Designing a nanobody against the UPF0102 protein AVO35_11590

The target is AVO35_11590, a UPF0102 family protein from a bacterium of the FCB group. Its site combines a helix, a strand and neighbouring loops.

Target sequence: MSDLSAEAESFVCGWLEERGWSVLCRNFRTRRAEIDLIAAREDITAFVEVKFAGDGSRTIALEKIDSVKQSRIVRGALAYLSANPASGQVRFDVAVVRGSSGDMRMGEYIEDAFRPGID

The starting nanobody, 116 residues long: EVKLVESGGGLVQPGGSLRLSCAASGSTFIFFLRGWYRQTPGKQRDLVADIFTGGDIDYGDSVKGRFTISRDNTKNTVYLQMNSLKPEDTAVYYCYGLDTLFRLYWGQGTQVTVSS

Co-folded model of the target and the binder:
């Protein structure tokens, strides 16, 4: 994991915590799956993909997660939930972090960025 | 209320075969992802196989080539054909499903024991 990726994830953790989320897990990895952040607030468990876009094109923020990445995220979420059952809704979010090292900001936070299984 | 009901577990000799079934009851509905995990004593649950509505299938590395997942949507049932069984396949097998509202369902588990 690059230093920028780790810094972006730490930034998103703080951003979520300021808004009442509890960050349950970072960098949840299995052989077939990876989840950047797992957070909970009220009855929602969010599986968050973190993208560091810097101050580049706005179109990067709008780019959808492809079906292969979606499958890996869903399977990662399932692996986590098999050991840590959730009591409420599960959601897949995307956090787009902008700026530079030492000076990061939330560009876009996309709630419910995809719903897997519809193709 | 939707429930997942597993069947087909049991005792089998090494090299033998078993077929597990997982039927969804209490509803006609469609899960977008169905599959199987297994748990051996003292270990976490491991992926065995799963299948998306669109047909994408994944297998755990230790079962690939020996196990086959399939489904019958008219019976709302998934199957796991387990061939060339080894003692290492001994576990409780849990089926699961994610419905279109992304609700996760687990079956109660069925024991598979592979021993002489």
């Amino acid at each position: 994991m690059s230093d920028l990726s780790a810094e972006a994830e730490s930034f998103v953790c703080g951003w979520l915590e300021e808004r009442g989320w509890s960050v349950l897990c970072r960098n949840f990895r299995t052989r077939r799956a990876e989840i950047d952040l797992i957070a909970a607030r009220e009855d929602i468990t969010a599986f968050v993909e973190v993208k560091f876009a810097g101050d580049g094109s706005r179109t990067i923020a709008l780019e959808k997660i492809d079906s292969v990445k979606q499958s890996r995220i869903v399977r990662g979420a399932l692996a986590y939930l098999s050991a840590n059952p959730a009591s409420g809704q599960v959601r897949f979010d995307v956090a787009v972090v902008r700026g530079s090292s030492g000076d990061m900001r939330m560009g876009e936070y996309i709630e419910d960025a995809f719903r897997p299984g519809i193709d | 209320e939707v429930k997942l009901v597993e069947s087909g577990g049991g005792l089998v000799q090494p090299g033998g075969s078993l077929r597990l079934s997982c039927a969804a009851s209490g509803s006609t509905f469609i899960f977008f992802l169905r599959g199987w995990y297994r748990q051996t004593p003292g270990k976490q649950r491991d992926l065995v196989a799963d299948i998306f509505t669109g047909g994408d299938i994944d297998y755990g590395d230790s079962v690939k080539g020996r196990f086959t997942i399939s489904r019958d949507n008219t019976k709302n049932t998934v199957y796991l054909q387990m061939n060339s069984l080894k003692p290492e396949d001994t576990a409780v097998y849990y089926c699961y499903g994610l419905d279109t509202l992304f609700r996760l369902y687990w079956g109660q588990g069925t024991q598979v024991t592979v021993s002489s």

Numbering is sequential along each chain, with no antibody scheme. The target's helix includes S71 to S82, the strand runs from G88 to F92, and the loops include R31, R32, P85 to S87 and F114 to I118. Nothing here is measured: every structure and every effect on binding is computed.

Each variant carries replacements in the nanobody and is compared with the running best, initially the starting design.

Consider D58Y, in CDR2. The aspartate lies against target R32 and R75 and forms a salt bridge with R32. Predicted affinity is lowered sharply, and the model cannot place the variant reliably. Tyrosine is bulky and neutral, whereas a spot between arginines probably calls for a negative charge.

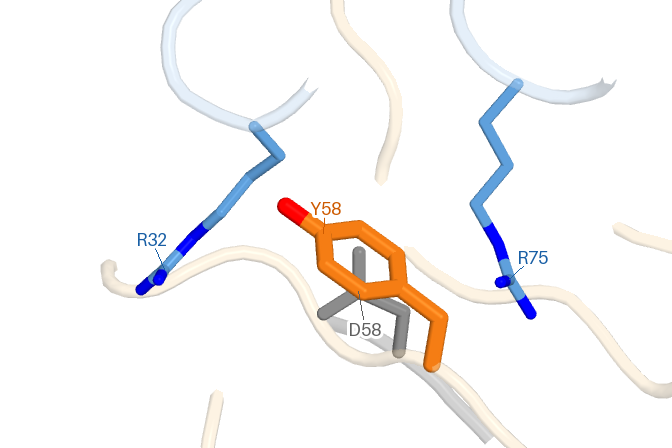
D58Y near target R32 and R75, with the old side chain gray, the new one orange and target residues blue. These views use one predicted model apiece and draw its polar contacts as dashes; the text counts only contacts that most of the models share.

Next come D50W, D56W and L104F. Both CDR2 aspartates pair with target R75, while L104, in CDR3, rests on target L78 and L81. This variant may well bind less tightly than the running best, by prediction. Its position is uncertain, and lost charge cannot be separated from added bulk.

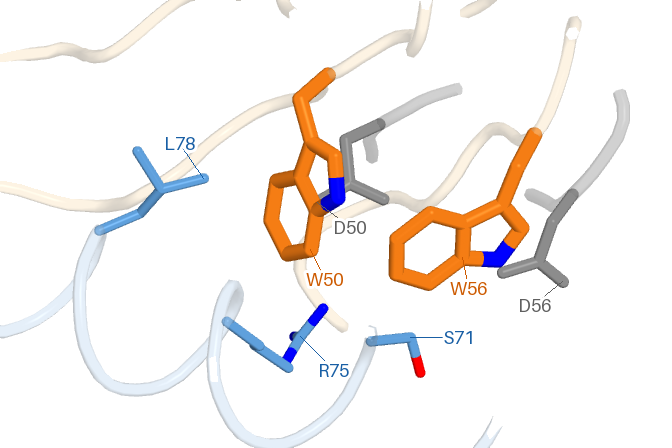
D56W and D50W near target S71, R75 and L78.

D50T changes only the aspartate that both leans on target R75 and forms a salt bridge with it. Predicted affinity after the replacement is reduced, and no dependable binding arrangement emerges. Threonine is similar in size but uncharged, which suggests that the charge matters.

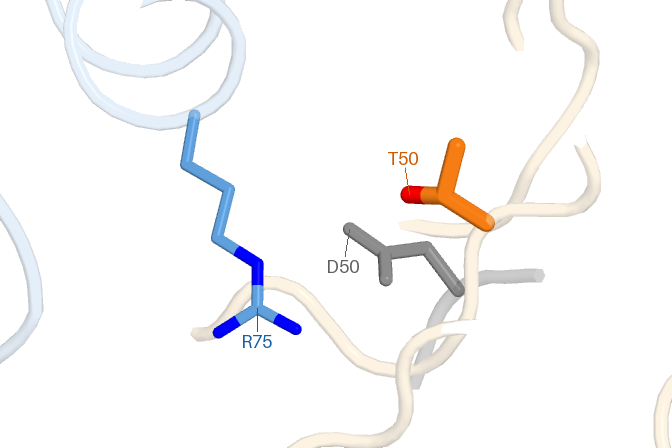
D50T beside target R75.

L104F puts an aromatic ring in place of the leucine touching target L78 and L81. As far as predicted binding goes, it is detrimental. The model settles on no clear placement; perhaps the rigid ring fits this patch of helix less well than leucine.

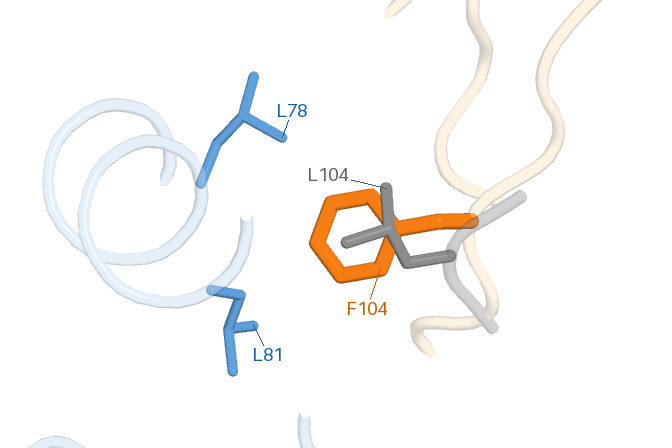
L104F beside target L78 and L81.

Consider T53N with R103F, replacing residues that make no consistent contact with the target. Predicted affinity is raised, and the pair enters the running best. N53 grazes target G117, and F103 lies on target S87 and G88. Nanobody L104 gains a backbone hydrogen bond to G88, and framework R45 reaches target S82 and P85, although nanobody D61 stops packing against target R31. The ring may steady CDR3 along the strand, but neither replacement is tested alone.

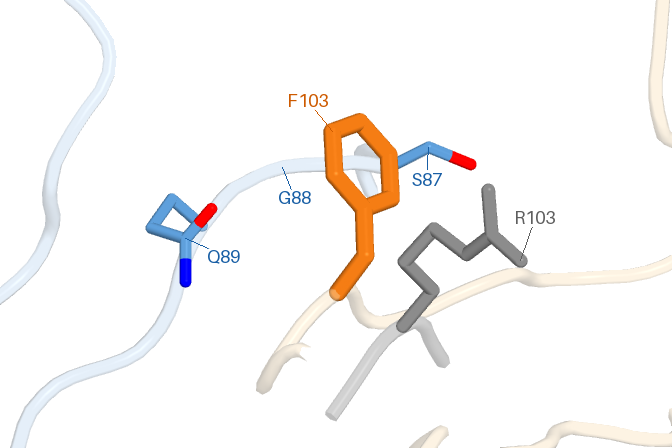
R103F near target S87, G88 and Q89.

L33P, F52L and D56G come together. L33, in CDR1, touches target L78; F52 covers target S71, V74 and R75; and D56 pairs with R75. The computed result suggests weaker binding than the running best, with no trustworthy placement. A constrained backbone, a lost ring or a lost charge could each contribute.

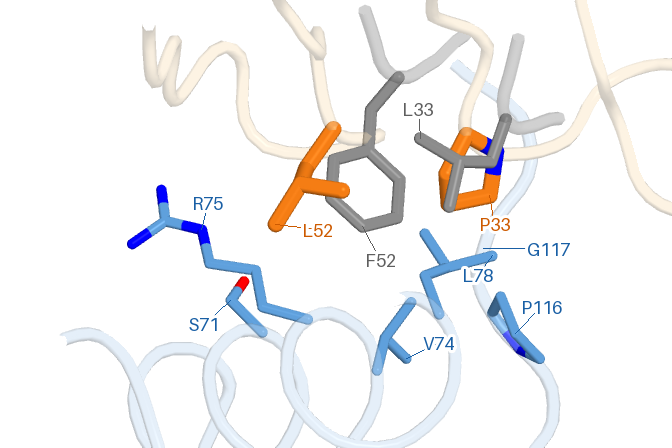
F52L and L33P near target S71, V74, R75, L78, P116 and G117.

D56S substitutes a small neutral residue for a salt-bridge partner of target R75. Modelled affinity is reduced. Serine makes no lasting contact, and elsewhere nanobody R45 leaves target P85 while nanobody L104 loses its hydrogen bond to target G88. The salt bridge may help seat the whole nanobody.

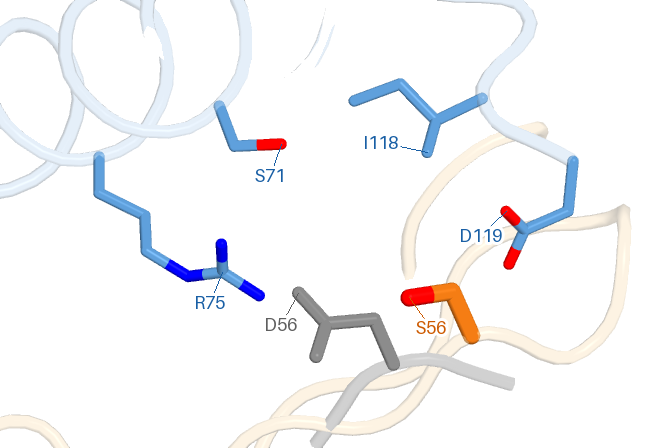
D56S near target S71, R75, I118 and D119.

L98V shortens a CDR3 side chain that rests on target V90. For predicted binding it is strongly detrimental, and the variant cannot be positioned with confidence. Valine branches closer to the backbone, so it may fall short of the target or disturb the loop.

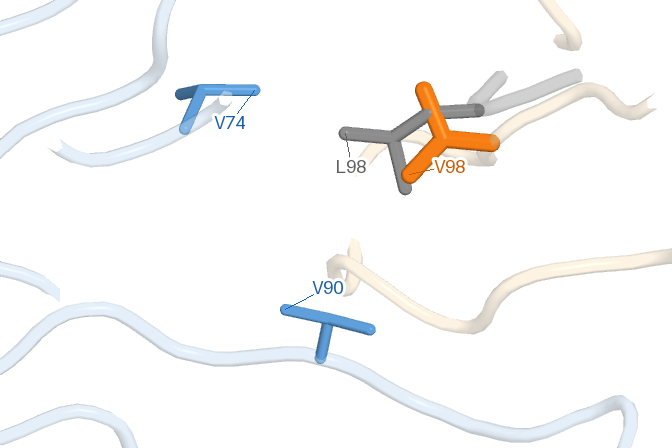
L98V laid onto the earlier design's pose, near target V74 and V90.

Consider D50E with I57E. D50 pairs with target R75, which I57 only brushes. Predicted affinity is lowered greatly, leaving no reliable arrangement. More negative charge is thus no guarantee near this arginine: the longer acid at 50 may be misaligned, or the new one at 57 poorly accommodated.

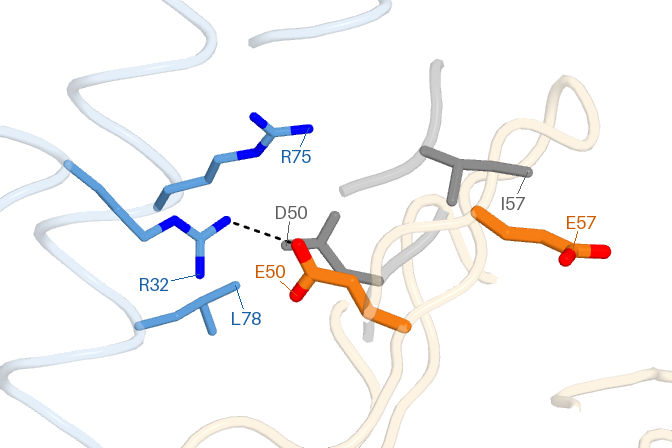
D50E and I57E near target R32, R75 and L78.

D56W now appears by itself, replacing the aspartate paired with target R75. Taken alone, it is expected to bind far less tightly than the running best, and its placement is unresolved. Small serine and large tryptophan both lose here, pointing to the missing charge as the likely common cause.

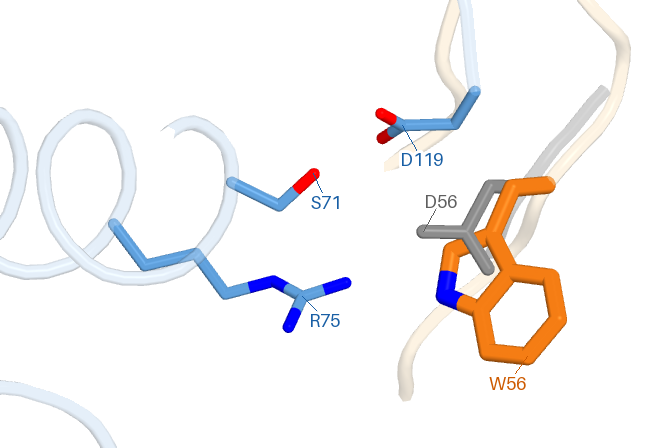
D56W near target S71, R75 and D119.

F52H is combined with T100S. F52 covers target S71, V74 and R75, while T100 just reaches target R115 and I118. Computed affinity is much reduced, and no convincing complex forms. Smaller, more polar histidine may cover the helix poorly, though its effect is not isolated.

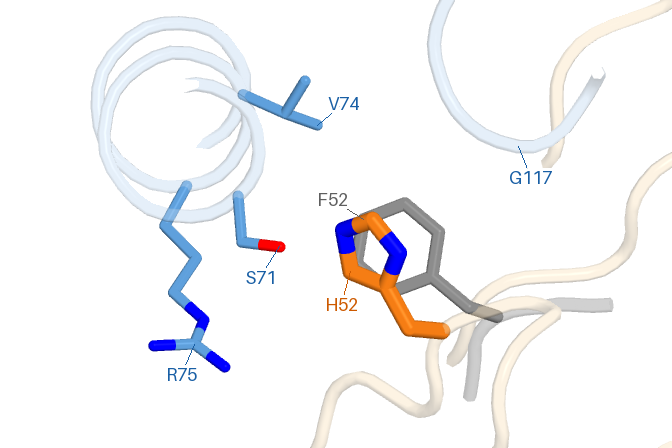
F52H near target S71, V74, R75 and G117.

L98V returns with L104N. L98 touches target V90; L104 rests on target L78 and L81 and hydrogen-bonds through its backbone to target S87 and G88. The pair is very detrimental to predicted binding, with no secure placement. L98V already causes a large loss alone, so this says little about asparagine.

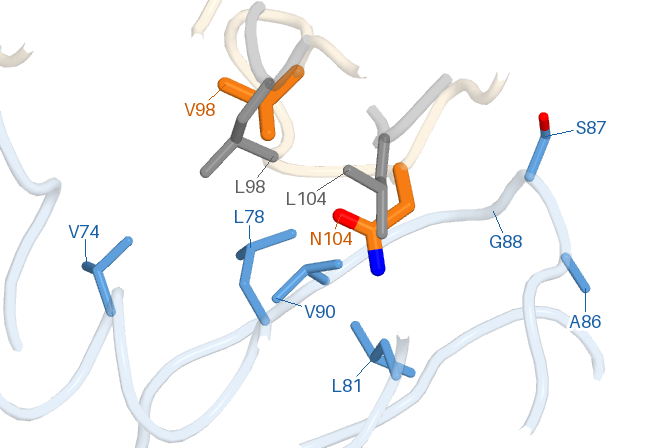
L104N and L98V laid onto the earlier design's pose, near target V74, L78, L81, G88 and V90.

Consider L33G, F102L and Y105V. L33 touches target L78, and Y105 skims target S87. F102 lies on target R115 and P116, with backbone hydrogen bonds to target Q89 and V90. Predicted affinity is lowered. G33 and V105 make no steady contact, while L102 keeps its packing and the bond to V90, adds packing on V90, and loses the bond to Q89. These scattered losses may add up.

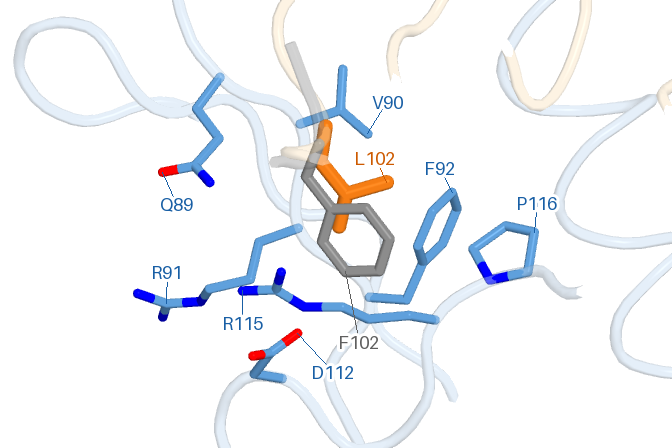
F102L near target Q89, V90, F92, D112, R115 and P116.

F32V, L33I and F52W alter residues that touch, respectively, target P116, target L78, and target S71, V74 and R75. The variant may well bind more tightly, the model indicates, and becomes the running best. V32 only grazes target P116 and G117, and I33 stays on L78. W52 keeps the helix contacts and extends to P116 and G117. The larger ring may fill room left by the smaller valine, but the credit belongs to the set.

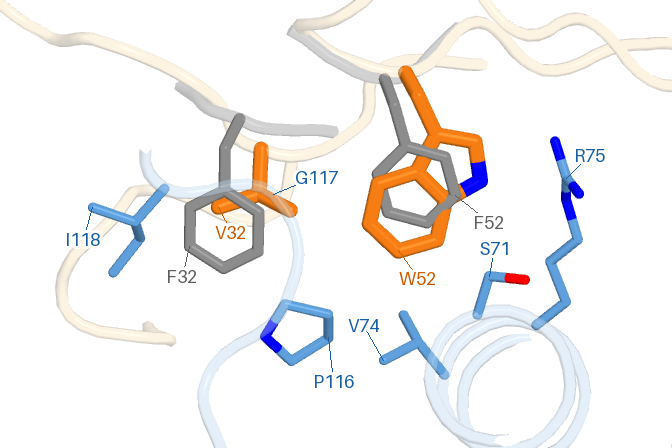
F52W and F32V near target S71, V74, R75, P116, G117 and I118.

F102Q replaces a ring lying on target F92, R115 and P116, at a position whose backbone bonds to target Q89 and V90. Predicted affinity is improved, and the replacement is kept. Glutamine preserves those bonds and adds hydrogen bonds to target D112 and the V90 backbone, although nanobody L98 loses contact with V90. The amide probably satisfies polar groups that phenylalanine cannot.

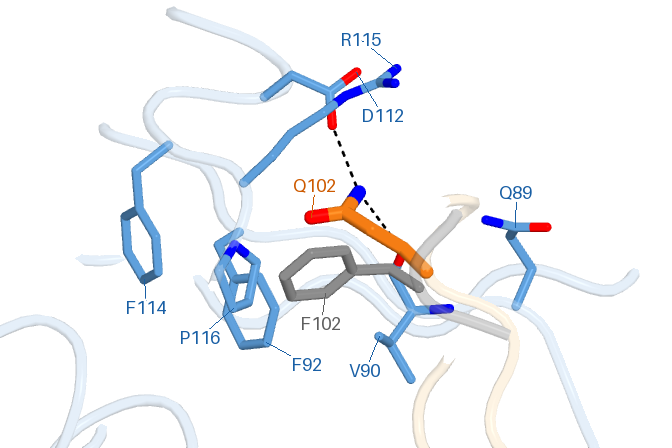
F102Q near target Q89, V90, F92, D112, R115 and P116.

T100S returns with L101R. T100 lightly touches target I118, and the L101 backbone bonds to target Q89. As far as modelled binding goes, the pair is beneficial, and both are carried forward. S100 brushes target R115 and I118, R101 keeps the backbone bond, and nanobody Q102 shifts its packing from target V90 to F92. These modest changes do not clearly explain the gain.

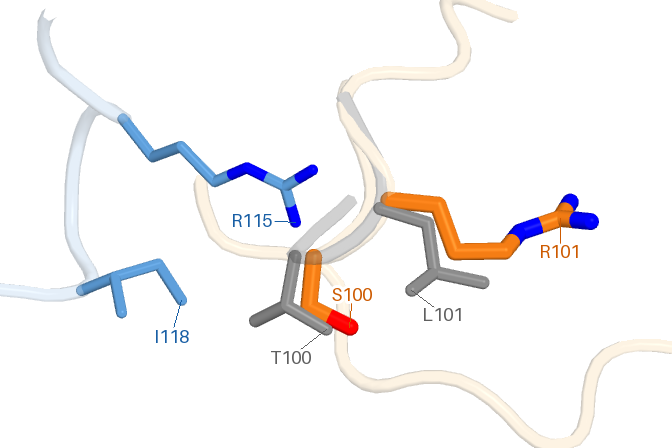
L101R and T100S near target R115 and I118.

Consider Q102H, L104I and Y105N. Q102 hydrogen-bonds to target Q89, V90 and D112, L104 rests on target L78 and L81, and Y105 skims target S87. Predicted affinity is lowered steeply. H102 lacks glutamine's side-chain bonds to D112 and V90, I104 trades L78 for V90, and N105 has no steady contact. Nanobody W106 gains target L81 but loses target A86 and its bond to S87. The lost hydrogen bonds are a plausible cause, though no replacement is isolated.

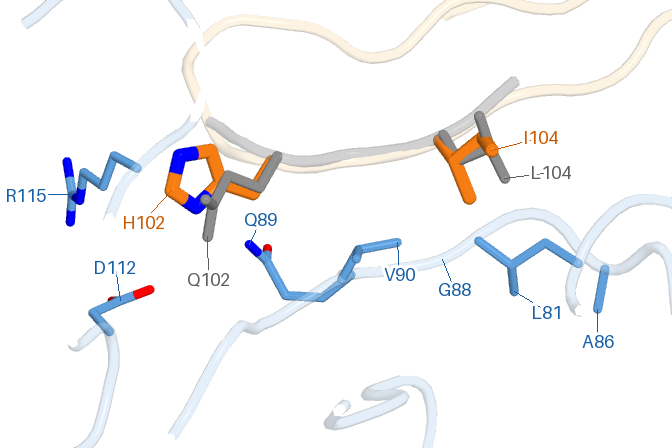
Q102H and L104I near target L81, G88, Q89, V90, D112 and R115.

The best design overall carries F32V, L33I, F52W, T53N, T100S, L101R, F102Q and R103F. It is predicted to bind far better than the start, with a confidently modelled interface.

Final sequence: EVKLVESGGGLVQPGGSLRLSCAASGSTFIFVIRGWYRQTPGKQRDLVADIWNGGDIDYGDSVKGRFTISRDNTKNTVYLQMNSLKPEDTAVYYCYGLDSRQFLYWGQGTQVTVSS

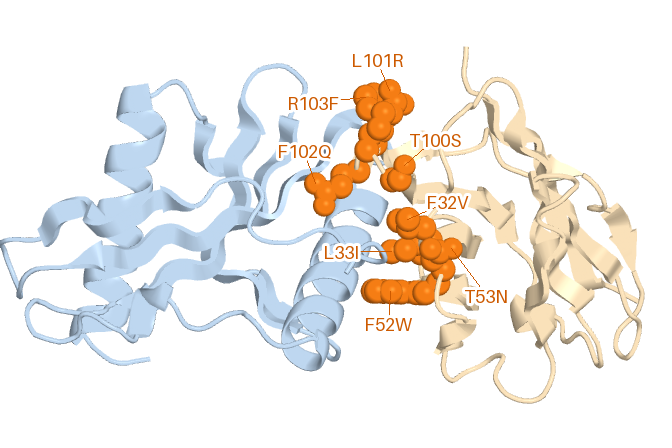
The final complex, with the target pale blue, the nanobody pale orange and side chains that differ from the start as orange spheres.

For this target, the predictions favor acids facing its arginines: nanobody D50 and D58 pair with target R75, and D58 also with R32. They favor keeping D56 too, although its salt bridge is absent from the final model. A large aromatic at nanobody position 52 appears to suit target S71, V74 and R75, on the evidence of combined replacements.

In CDR3, the predictions favor leucine at 98 against target V90, leucine at 104 against target L78 and L81, and a backbone that hydrogen-bonds along the target's strand. Glutamine at 102 reaches target D112, and phenylalanine at 103 may help by covering target S87 to Q89. They argue against neutralizing the CDR2 aspartates, shortening L98 to valine or enlarging L104 to phenylalanine.